Mutations in a minibinder against a CheW-like domain protein

The target is a CheW-like domain protein from Tepidimonas.

Target sequence: MAALAEHPAQGPHGLTAFQADLARRLAAAVREPVRPGWMALSWRGVEVLLPLTDASEIVSPLPVQPLPHARPWVRGVAGVRGAVVALIDWVAALGLPPAGGAVGPDRPAPTHWLILAPATGLPLALCVDRLPGLRGPAPLTPAAAPAPWRKAWRDADGRVVPQMDAALIRDRIAPAGLHQPAWAPPPRTDHV

Starting binder sequence: MSKKELIFKIEEYFYKLRERAGEETFKILFGNIDDLHEFLEKFSEEKLEKMLETFKKIEKLIR

Backbone model:
């Protein structure tokens, strides 16, 4: 008897069909006006909660073009719907040690990319290897955030899960106010 | 293709990438580059050829 749960997003499934359904549910949730909630996601053993307002969609991995001499946590770039999106290893970018046993000789490639919402102004994608599901606000209570996090939440099991958000990414990973390049425009008719 | 020609074409791609991806993404990718021409001059012709091929692939992917 397959008495599957009515809430598969809460189960530890890990199947491709489950992840595709989660991606569709995320797309629907992002389109709804003013919807509180988070996407739980994991990369290299680090689990975080990402506010749904910062998420656009979850996609299967696309061909990534690595860039020579880009920052070491930059996995590369890809085209997504006509825009250039940079895939980042946000665990490395934050200077975090990978957690759990998934780090050692088995460093898996991302199973999915989480594309940040256009409203964040960050055309970035986050590496993801686990998608535990969506979280509502009711079971979460504020908790002290260990460095480098700014916010964290305590779930119903008493576990503390940090919040990843666009503000943290902007402040720690894509620092604003670094020197602007003083480049000449690309040569056209007069480039002397 | 000469080194000068490689640099010229790669500069066009850097500018195009910055315009398409935005300043924030560009800073994530490369950090701070004060002078793009001087930055590119430091690479060997072989590395510049690889960079150009990568940029061509990136442009193709964003169609």
């Amino acid at each position: 008897m397959a008495a599957l749960a009515e809430h598969p997003a809460q189960g530890p499934h890990g199947l491709t069909a489950f992840q595709a359904d989660l991606a569709r549910r995320l797309a629907a949730a992002v389109r709804e006006p003013v919807r509180p909630g988070w996407m739980a996601l994991s990369w290299r053993g680090v689990e975080v909660l990402l506010p749904l307002t910062d998420a656009s969609e979850i996609v299967s991995p696309l061909p990534v073009q690595p860039l020579p001499h880009a920052r070491p946590w930059v996995r590369g770039v890809a085209g997504v719907r006509g825009a250039v999106v940079a895939l980042i290893d946000w665990v490395a970018a934050l200077g975090l040690p990978p957690a759990g046993g998934a780090v050692g000789p088995d460093r898996p490639a991302p199973t999915h990319w989480l594309i940040l919402a256009p409203a964040t102004g960050l055309p970035l994608a986050l590496c993801v290897d686990r998608l535990p599901g969506l979280r509502g606000p009711a079971p979460l209570t504020p908790a002290a955030a260990p460095a480098p996090w700014r916010k964290a939440w305590r779930d119903a099991d008493g576990r503390v899960v940090p919040q990843m958000d666009a503000a943290l990414i902007r402040d720690r990973i894509a620092p604003a106010g670094l020197h602007q390049p003083a480049w000449a425009p690309p040569p056209r008719t007069d480039h002397v | 293709m000469s080194k000068k020609e490689l640099i010229f074409k790669i500069e066009e791609y850097f500018y195009k990438l910055r315009e398409r991806a935005g300043e924030e993404t560009f800073k994530i990718l490369f950090g701070n580059i004060d002078d793009l021409h001087e930055f590119l001059e430091k690479f060997s012709e072989e590395k510049l050829e690889k960079m150009l091929e990568t940029f061509k692939k990136i442009e193709k992917l964003i169609r």

All structures and binding outcomes described here come from computational prediction, and none is measured.

The first mutant changes Phe39 to Tyr in the binder's third helix, where the phenylalanine only grazes target His69. The result is a predicted gain, and this becomes the parent sequence. Tyrosine adds a hydroxyl but is just as marginal against His69, so the local contact does not explain the gain. Elsewhere, binder Lys27 and Ile33 form backbone hydrogen bonds to target Arg71 and Trp183, while binder Ile58 and Leu61 lose some packing.

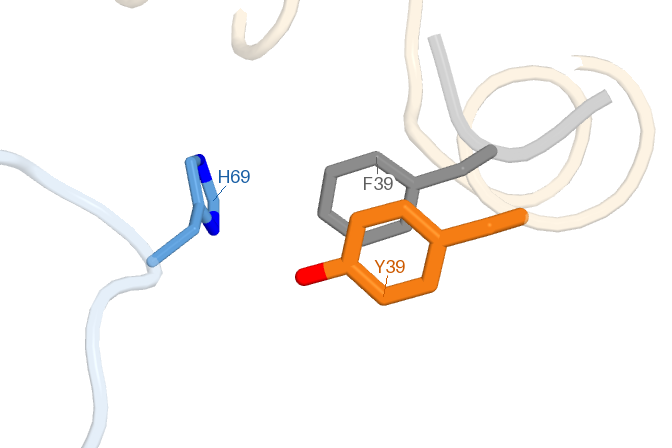
Phe39 to Tyr beside target His69, with the old side chain in gray, the new one in orange and target residues in blue. Throughout, dashed lines are the polar contacts of just the one model drawn; the text counts only contacts that most of the models share.

Next is Glu12 to Pro in the first helix, where the glutamate brushes target Arg188 and Asp190. The calculation sees little difference, and the parent sequence stays. Proline makes no lasting target contact. It usually strains a helix, but neither that nor losing the charge registers here.

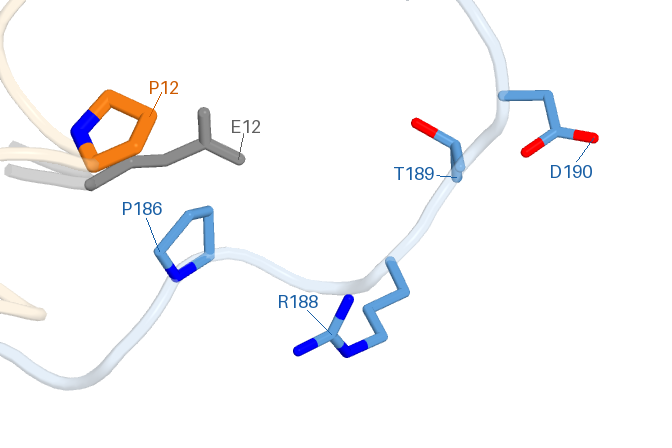
Glu12 to Pro, with target Pro186, Arg188, Thr189 and Asp190.

In the fourth helix, Leu61 to Tyr replaces a side chain resting on Val77 and Ala78 in a target strand. This mutant is disfavored by the calculation and dropped. The tyrosine lies against target Gly79 instead, and binder Thr54 picks up target Leu67. The long aromatic side chain probably fits the small hydrophobic patch less well than leucine does.

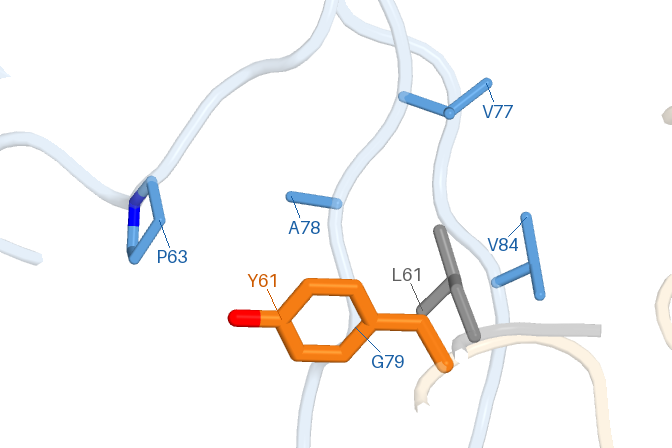
Leu61 to Tyr, with target Val77, Ala78, Gly79 and Val84.

Thr25 to Leu and Phe55 to Trp are made together. Thr25, in the second helix, lightly touches target Val84, Ala86 and Pro123, while Phe55, in the fourth, has no consistent partner. The pair is predicted to be helpful, and both enter the parent sequence. Leu25 packs against target Val84 and Pro123, and Trp55 reaches Leu67 and Pro68 in a target loop. Both larger side chains plausibly cover more nonpolar surface, though their contributions cannot be separated.

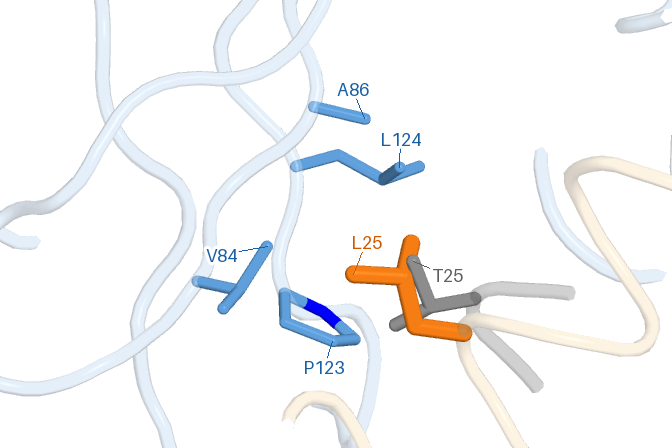
Thr25 to Leu, with target Val84, Ala86, Pro123 and Leu124.

Ile62 to Met alters a residue near the end of the fourth helix that sits against target Val77, Ala78 and Val84. A predicted loss follows, so isoleucine stays. Methionine holds none of these contacts steadily, and although binder Leu61 gains target Val77, binder Leu40 leaves target His69. A flexible chain may settle on this strand surface less readily than a branched one.

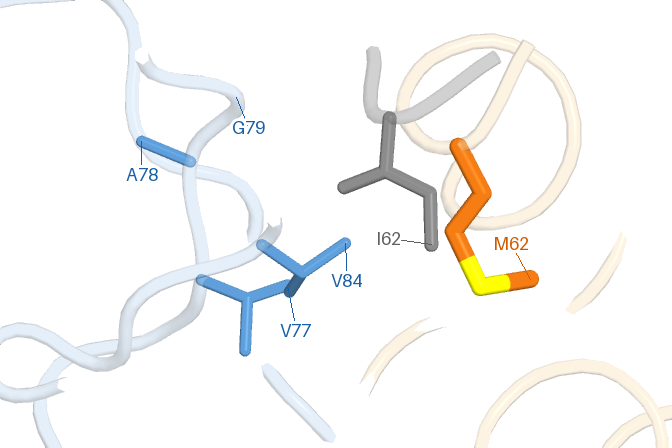
Ile62 to Met, with target Val77, Ala78, Gly79 and Val84.

Arg18 to Asp reverses a charge in the first helix, where the arginine makes only glancing contact with target Trp183 and Pro185. The mutation is predicted to be harmful and is discarded. Aspartate still skims Trp183, but binder Phe14, Leu17 and Ala21 lose their packing on target His69, Leu67 and Val84, respectively, while the second helix gains contacts. Aspartate is a poor helix former and may unsettle the way the first helix sits.

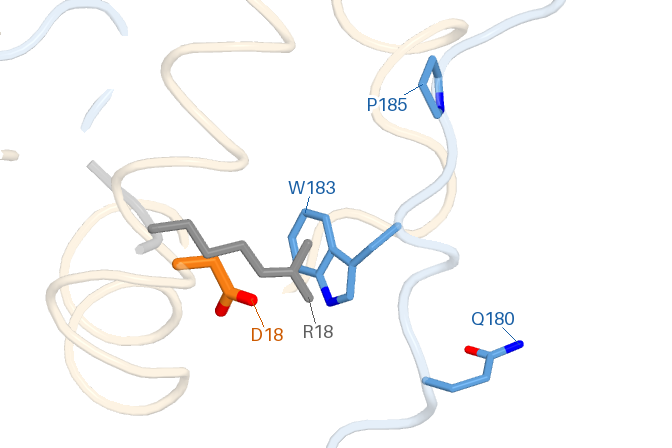
Arg18 to Asp, with target Gln180, Trp183 and Pro185.

The next mutant combines Ala21 to Val, Leu25 to Thr and Ile58 to Val. Ala21 contacts target Val84, Leu25 contacts Val84 and Pro123, and Ile58, in the fourth helix, contacts Gln65 and Leu67. The calculation favors the combination, which becomes the parent sequence and restores the original threonine. Val21 and Val58 keep the same partners, while Thr25 keeps only Pro123.

The binder also shifts on the target. Its Glu24 now packs against target Leu122 and Arg170, and its Ile28 against Ala174, while its Tyr15 and Phe26 leave target Trp183. The resized side chains may allow better seating together, but no single mutation can take the credit.

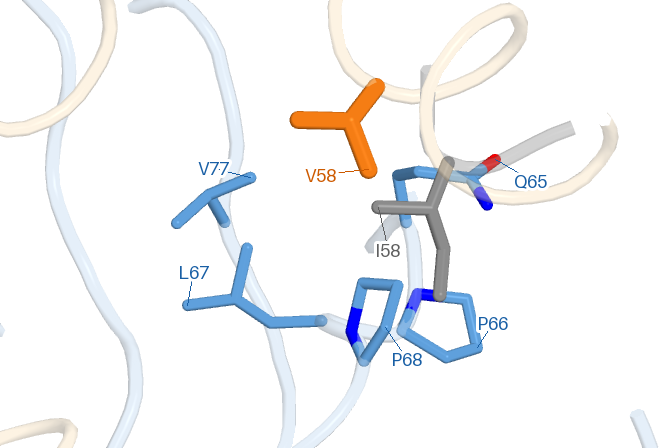
Ile58 to Val, with target Gln65, Pro66, Leu67, Pro68 and Val77.

Lys47 to Glu reverses a charge early in the fourth helix, at a residue with no regular target contact. It gives a predicted gain and is carried forward. The glutamate has no steady partner in this model either, so direct contacts leave the result unexplained. Longer-range electrostatics or helix stability could be involved.

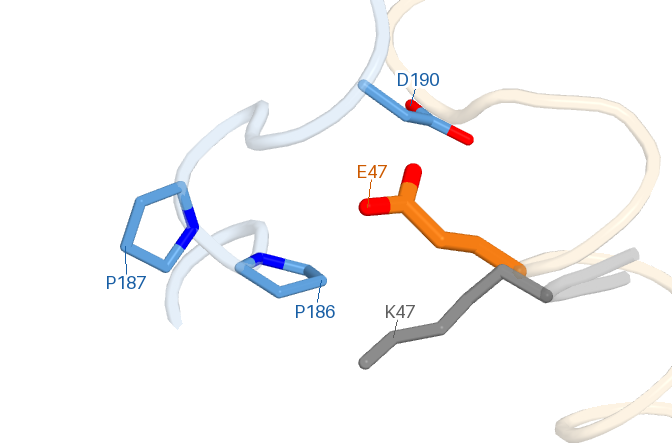
Lys47 to Glu, with target Pro186, Pro187 and Asp190.

Another mutant carries Asp34 to Pro in a binder loop, with Leu52 to Tyr and Leu61 to Ile in the fourth helix. Of the old residues, only Leu61 reliably meets the target, at Gln65, Val77 and Ala78. The set is favored by the calculation, and all three join the parent sequence. Ile61 keeps those partners, Pro34 and Tyr52 make no steady target contact, and binder Trp55 loses target Leu67. Proline might stiffen the loop or isoleucine fit more snugly, but the contacts single out no cause.

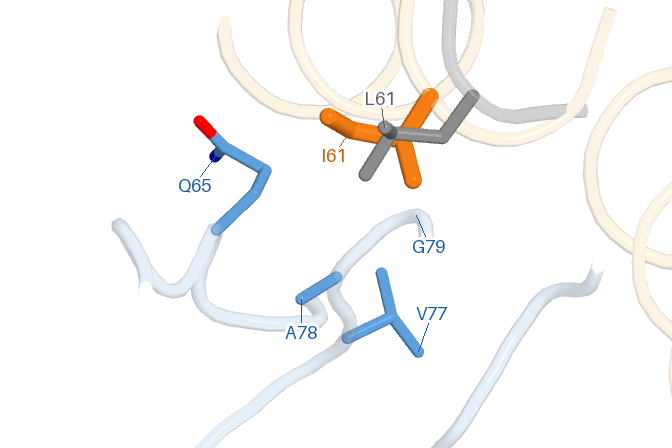
Leu61 to Ile, with target Gln65, Val77, Ala78 and Gly79.

Lys42 to Met, Ser44 to Pro and Ile62 to Met come next as a group. Lys42, in the third helix, leans on target Pro185, Ser44 sits in a loop without a target partner, and Ile62 packs against target Val84. The prediction is essentially unchanged, and none is kept. Met42 loses Pro185, Pro44 finds no partner, and Met62 only grazes Val84. Since Met62 alone was disfavored earlier, the accompanying mutations or the newer parent sequence may offset its cost.

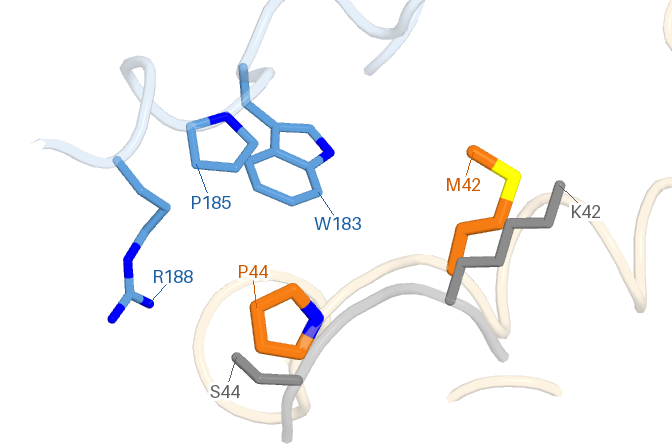
Lys42 to Met and Ser44 to Pro, with target Trp183, Pro185 and Arg188.

Glu45 to Asp shortens an acidic side chain at the start of the fourth helix, away from the target. It is predicted to be harmless but brings no gain, so the parent sequence stands. Aspartate also makes no contact and preserves the charge, which probably accounts for the indifference.

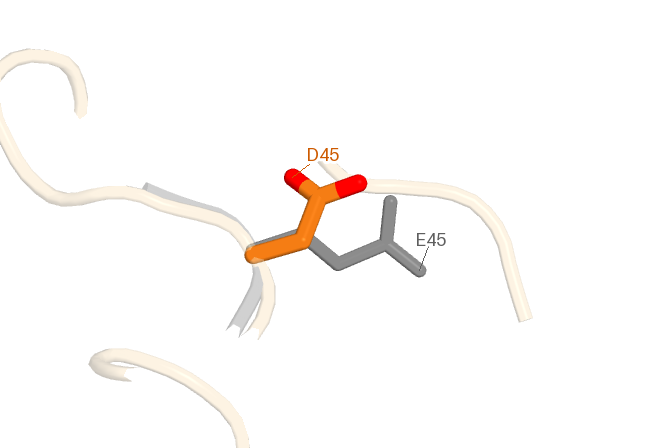
Glu45 to Asp, with no target residue close enough to draw.

In the first helix, Glu12 to Gln is paired with Phe14 to Met. Glu12 now has no persistent target contact, and Phe14 just reaches target Pro68. The outcome is a predicted gain, and both pass into the parent sequence. Neither new side chain engages the target steadily, and a hydrogen bond from binder Tyr39 to target His69 disappears. The contacts do not account for the gain, which might arise from packing within the binder.

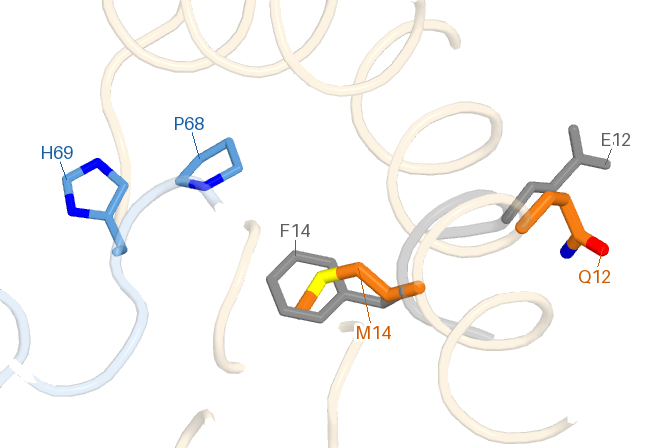
Phe14 to Met and Glu12 to Gln, with target Pro68 and His69.

Leu17 to Ile, Phe30 to Ile and Ile61 to Ala span three binder helices. Leu17 rests on target Leu67, Phe30 on Leu67, His69 and Ala70, and Ile61 on Gln65, Val77 and Ala78. The calculation returns a large predicted loss, and the mutant is dropped. Ile17 loses its contact, Ile30 trades Ala70 for Trp183, and Ala61 retains only Gln65. Binder Phe43 and Met51 also leave target His69 and Pro68, although other residues gain contacts on that loop. Thinner hydrophobic packing at several sites is a likely cause, with each mutation's share unknown.

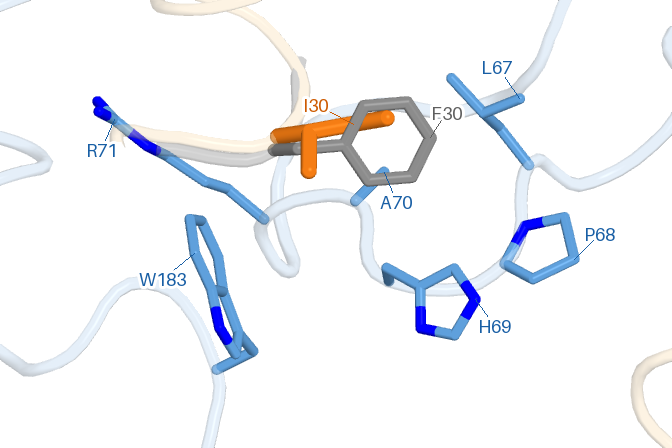
Phe30 to Ile, with target Leu67, Pro68, His69, Ala70, Arg71 and Trp183.

Gln12 to Lys and Arg20 to Lys both fall in the first helix. Gln12 has no fixed partner, whereas Arg20 hydrogen bonds to the backbone of target Gly82 and lies against Val84. The calculation is indifferent, and the parent sequence is retained. Lys12 makes no steady contact, and Lys20 loses the hydrogen bond and only brushes Val84. That bond appears dispensable, perhaps because water competes for it.

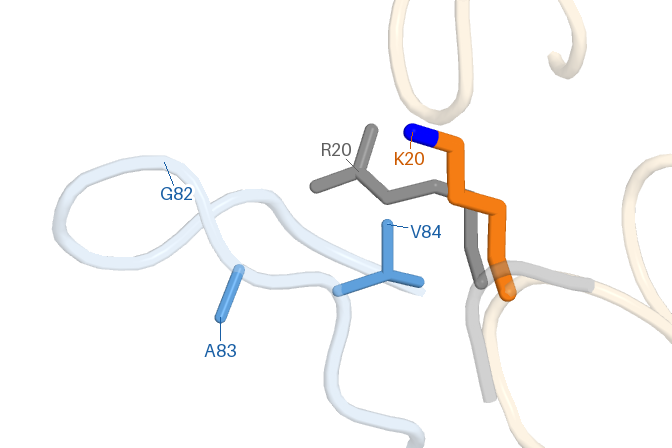
Arg20 to Lys, with target Gly82, Ala83 and Val84.

Arg20 to Lys is also tried with Glu47 to His. Arg20 starts with the same contacts, and in the current parent sequence Glu47 hydrogen bonds to target His69. There is no clear predicted gain or loss, and neither mutation is adopted. Lys20 packs against target Val84, His47 has no steady partner, and both hydrogen bonds are gone. The earlier gain at position 47 may therefore owe more to removing lysine than to a particular glutamate contact.

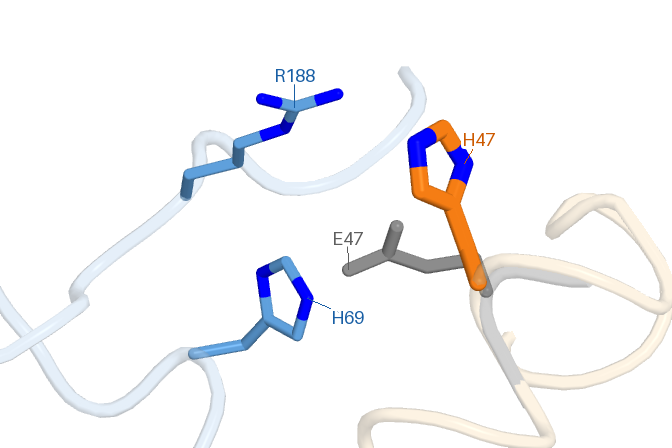
Glu47 to His, with target His69 and Arg188.

The best design is the parent sequence established by Glu12 to Gln and Phe14 to Met. It also carries Val21, Pro34, Tyr39, Glu47, Tyr52, Trp55, Val58 and Ile61. The calculation strongly favors it over the starting binder and models its interface with confidence.

Final binder sequence: MSKKELIFKIEQYMYKLRERVGEETFKILFGNIPDLHEYLEKFSEEELEKMYETWKKVEKIIR

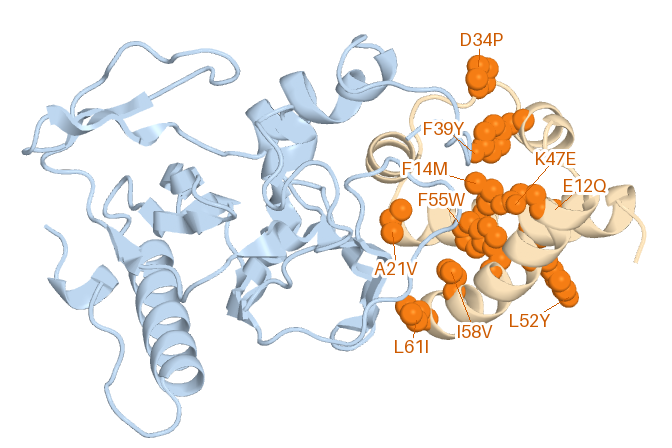
The final complex, with the target in pale blue, the binder in pale orange and side chains that differ from the start as orange spheres.

The predictions favor a mostly hydrophobic face covering the target loop from Gln65 to Arg71 and the neighboring strands. Binder Leu17, Phe30, Phe43, Met51, Trp55 and Val58 supply aliphatic and aromatic packing around target Leu67, Pro68 and His69. On the strands, branched aliphatic side chains are preferred, with Ile61 against target Val77 and Ala78, and Val21 and Ile62 against target Val84. In the second helix, Ile28 and Leu29 combine nonpolar packing with backbone hydrogen bonds to target Arg71, Thr25 meets target Pro123, and Glu24 forms a salt bridge with target Arg170. That salt bridge is never tested by mutation.

The calculation tolerates varied residues at binder position 12, either acid at 45, and loss of the hydrogen bonds from 20 and 47, although it prefers Glu to Lys at 47. It argues against Tyr at 61, Asp at 18, Met at 62 as a lone mutation, and reshaping or shrinking the hydrophobic residues at 17, 30 and 61 together.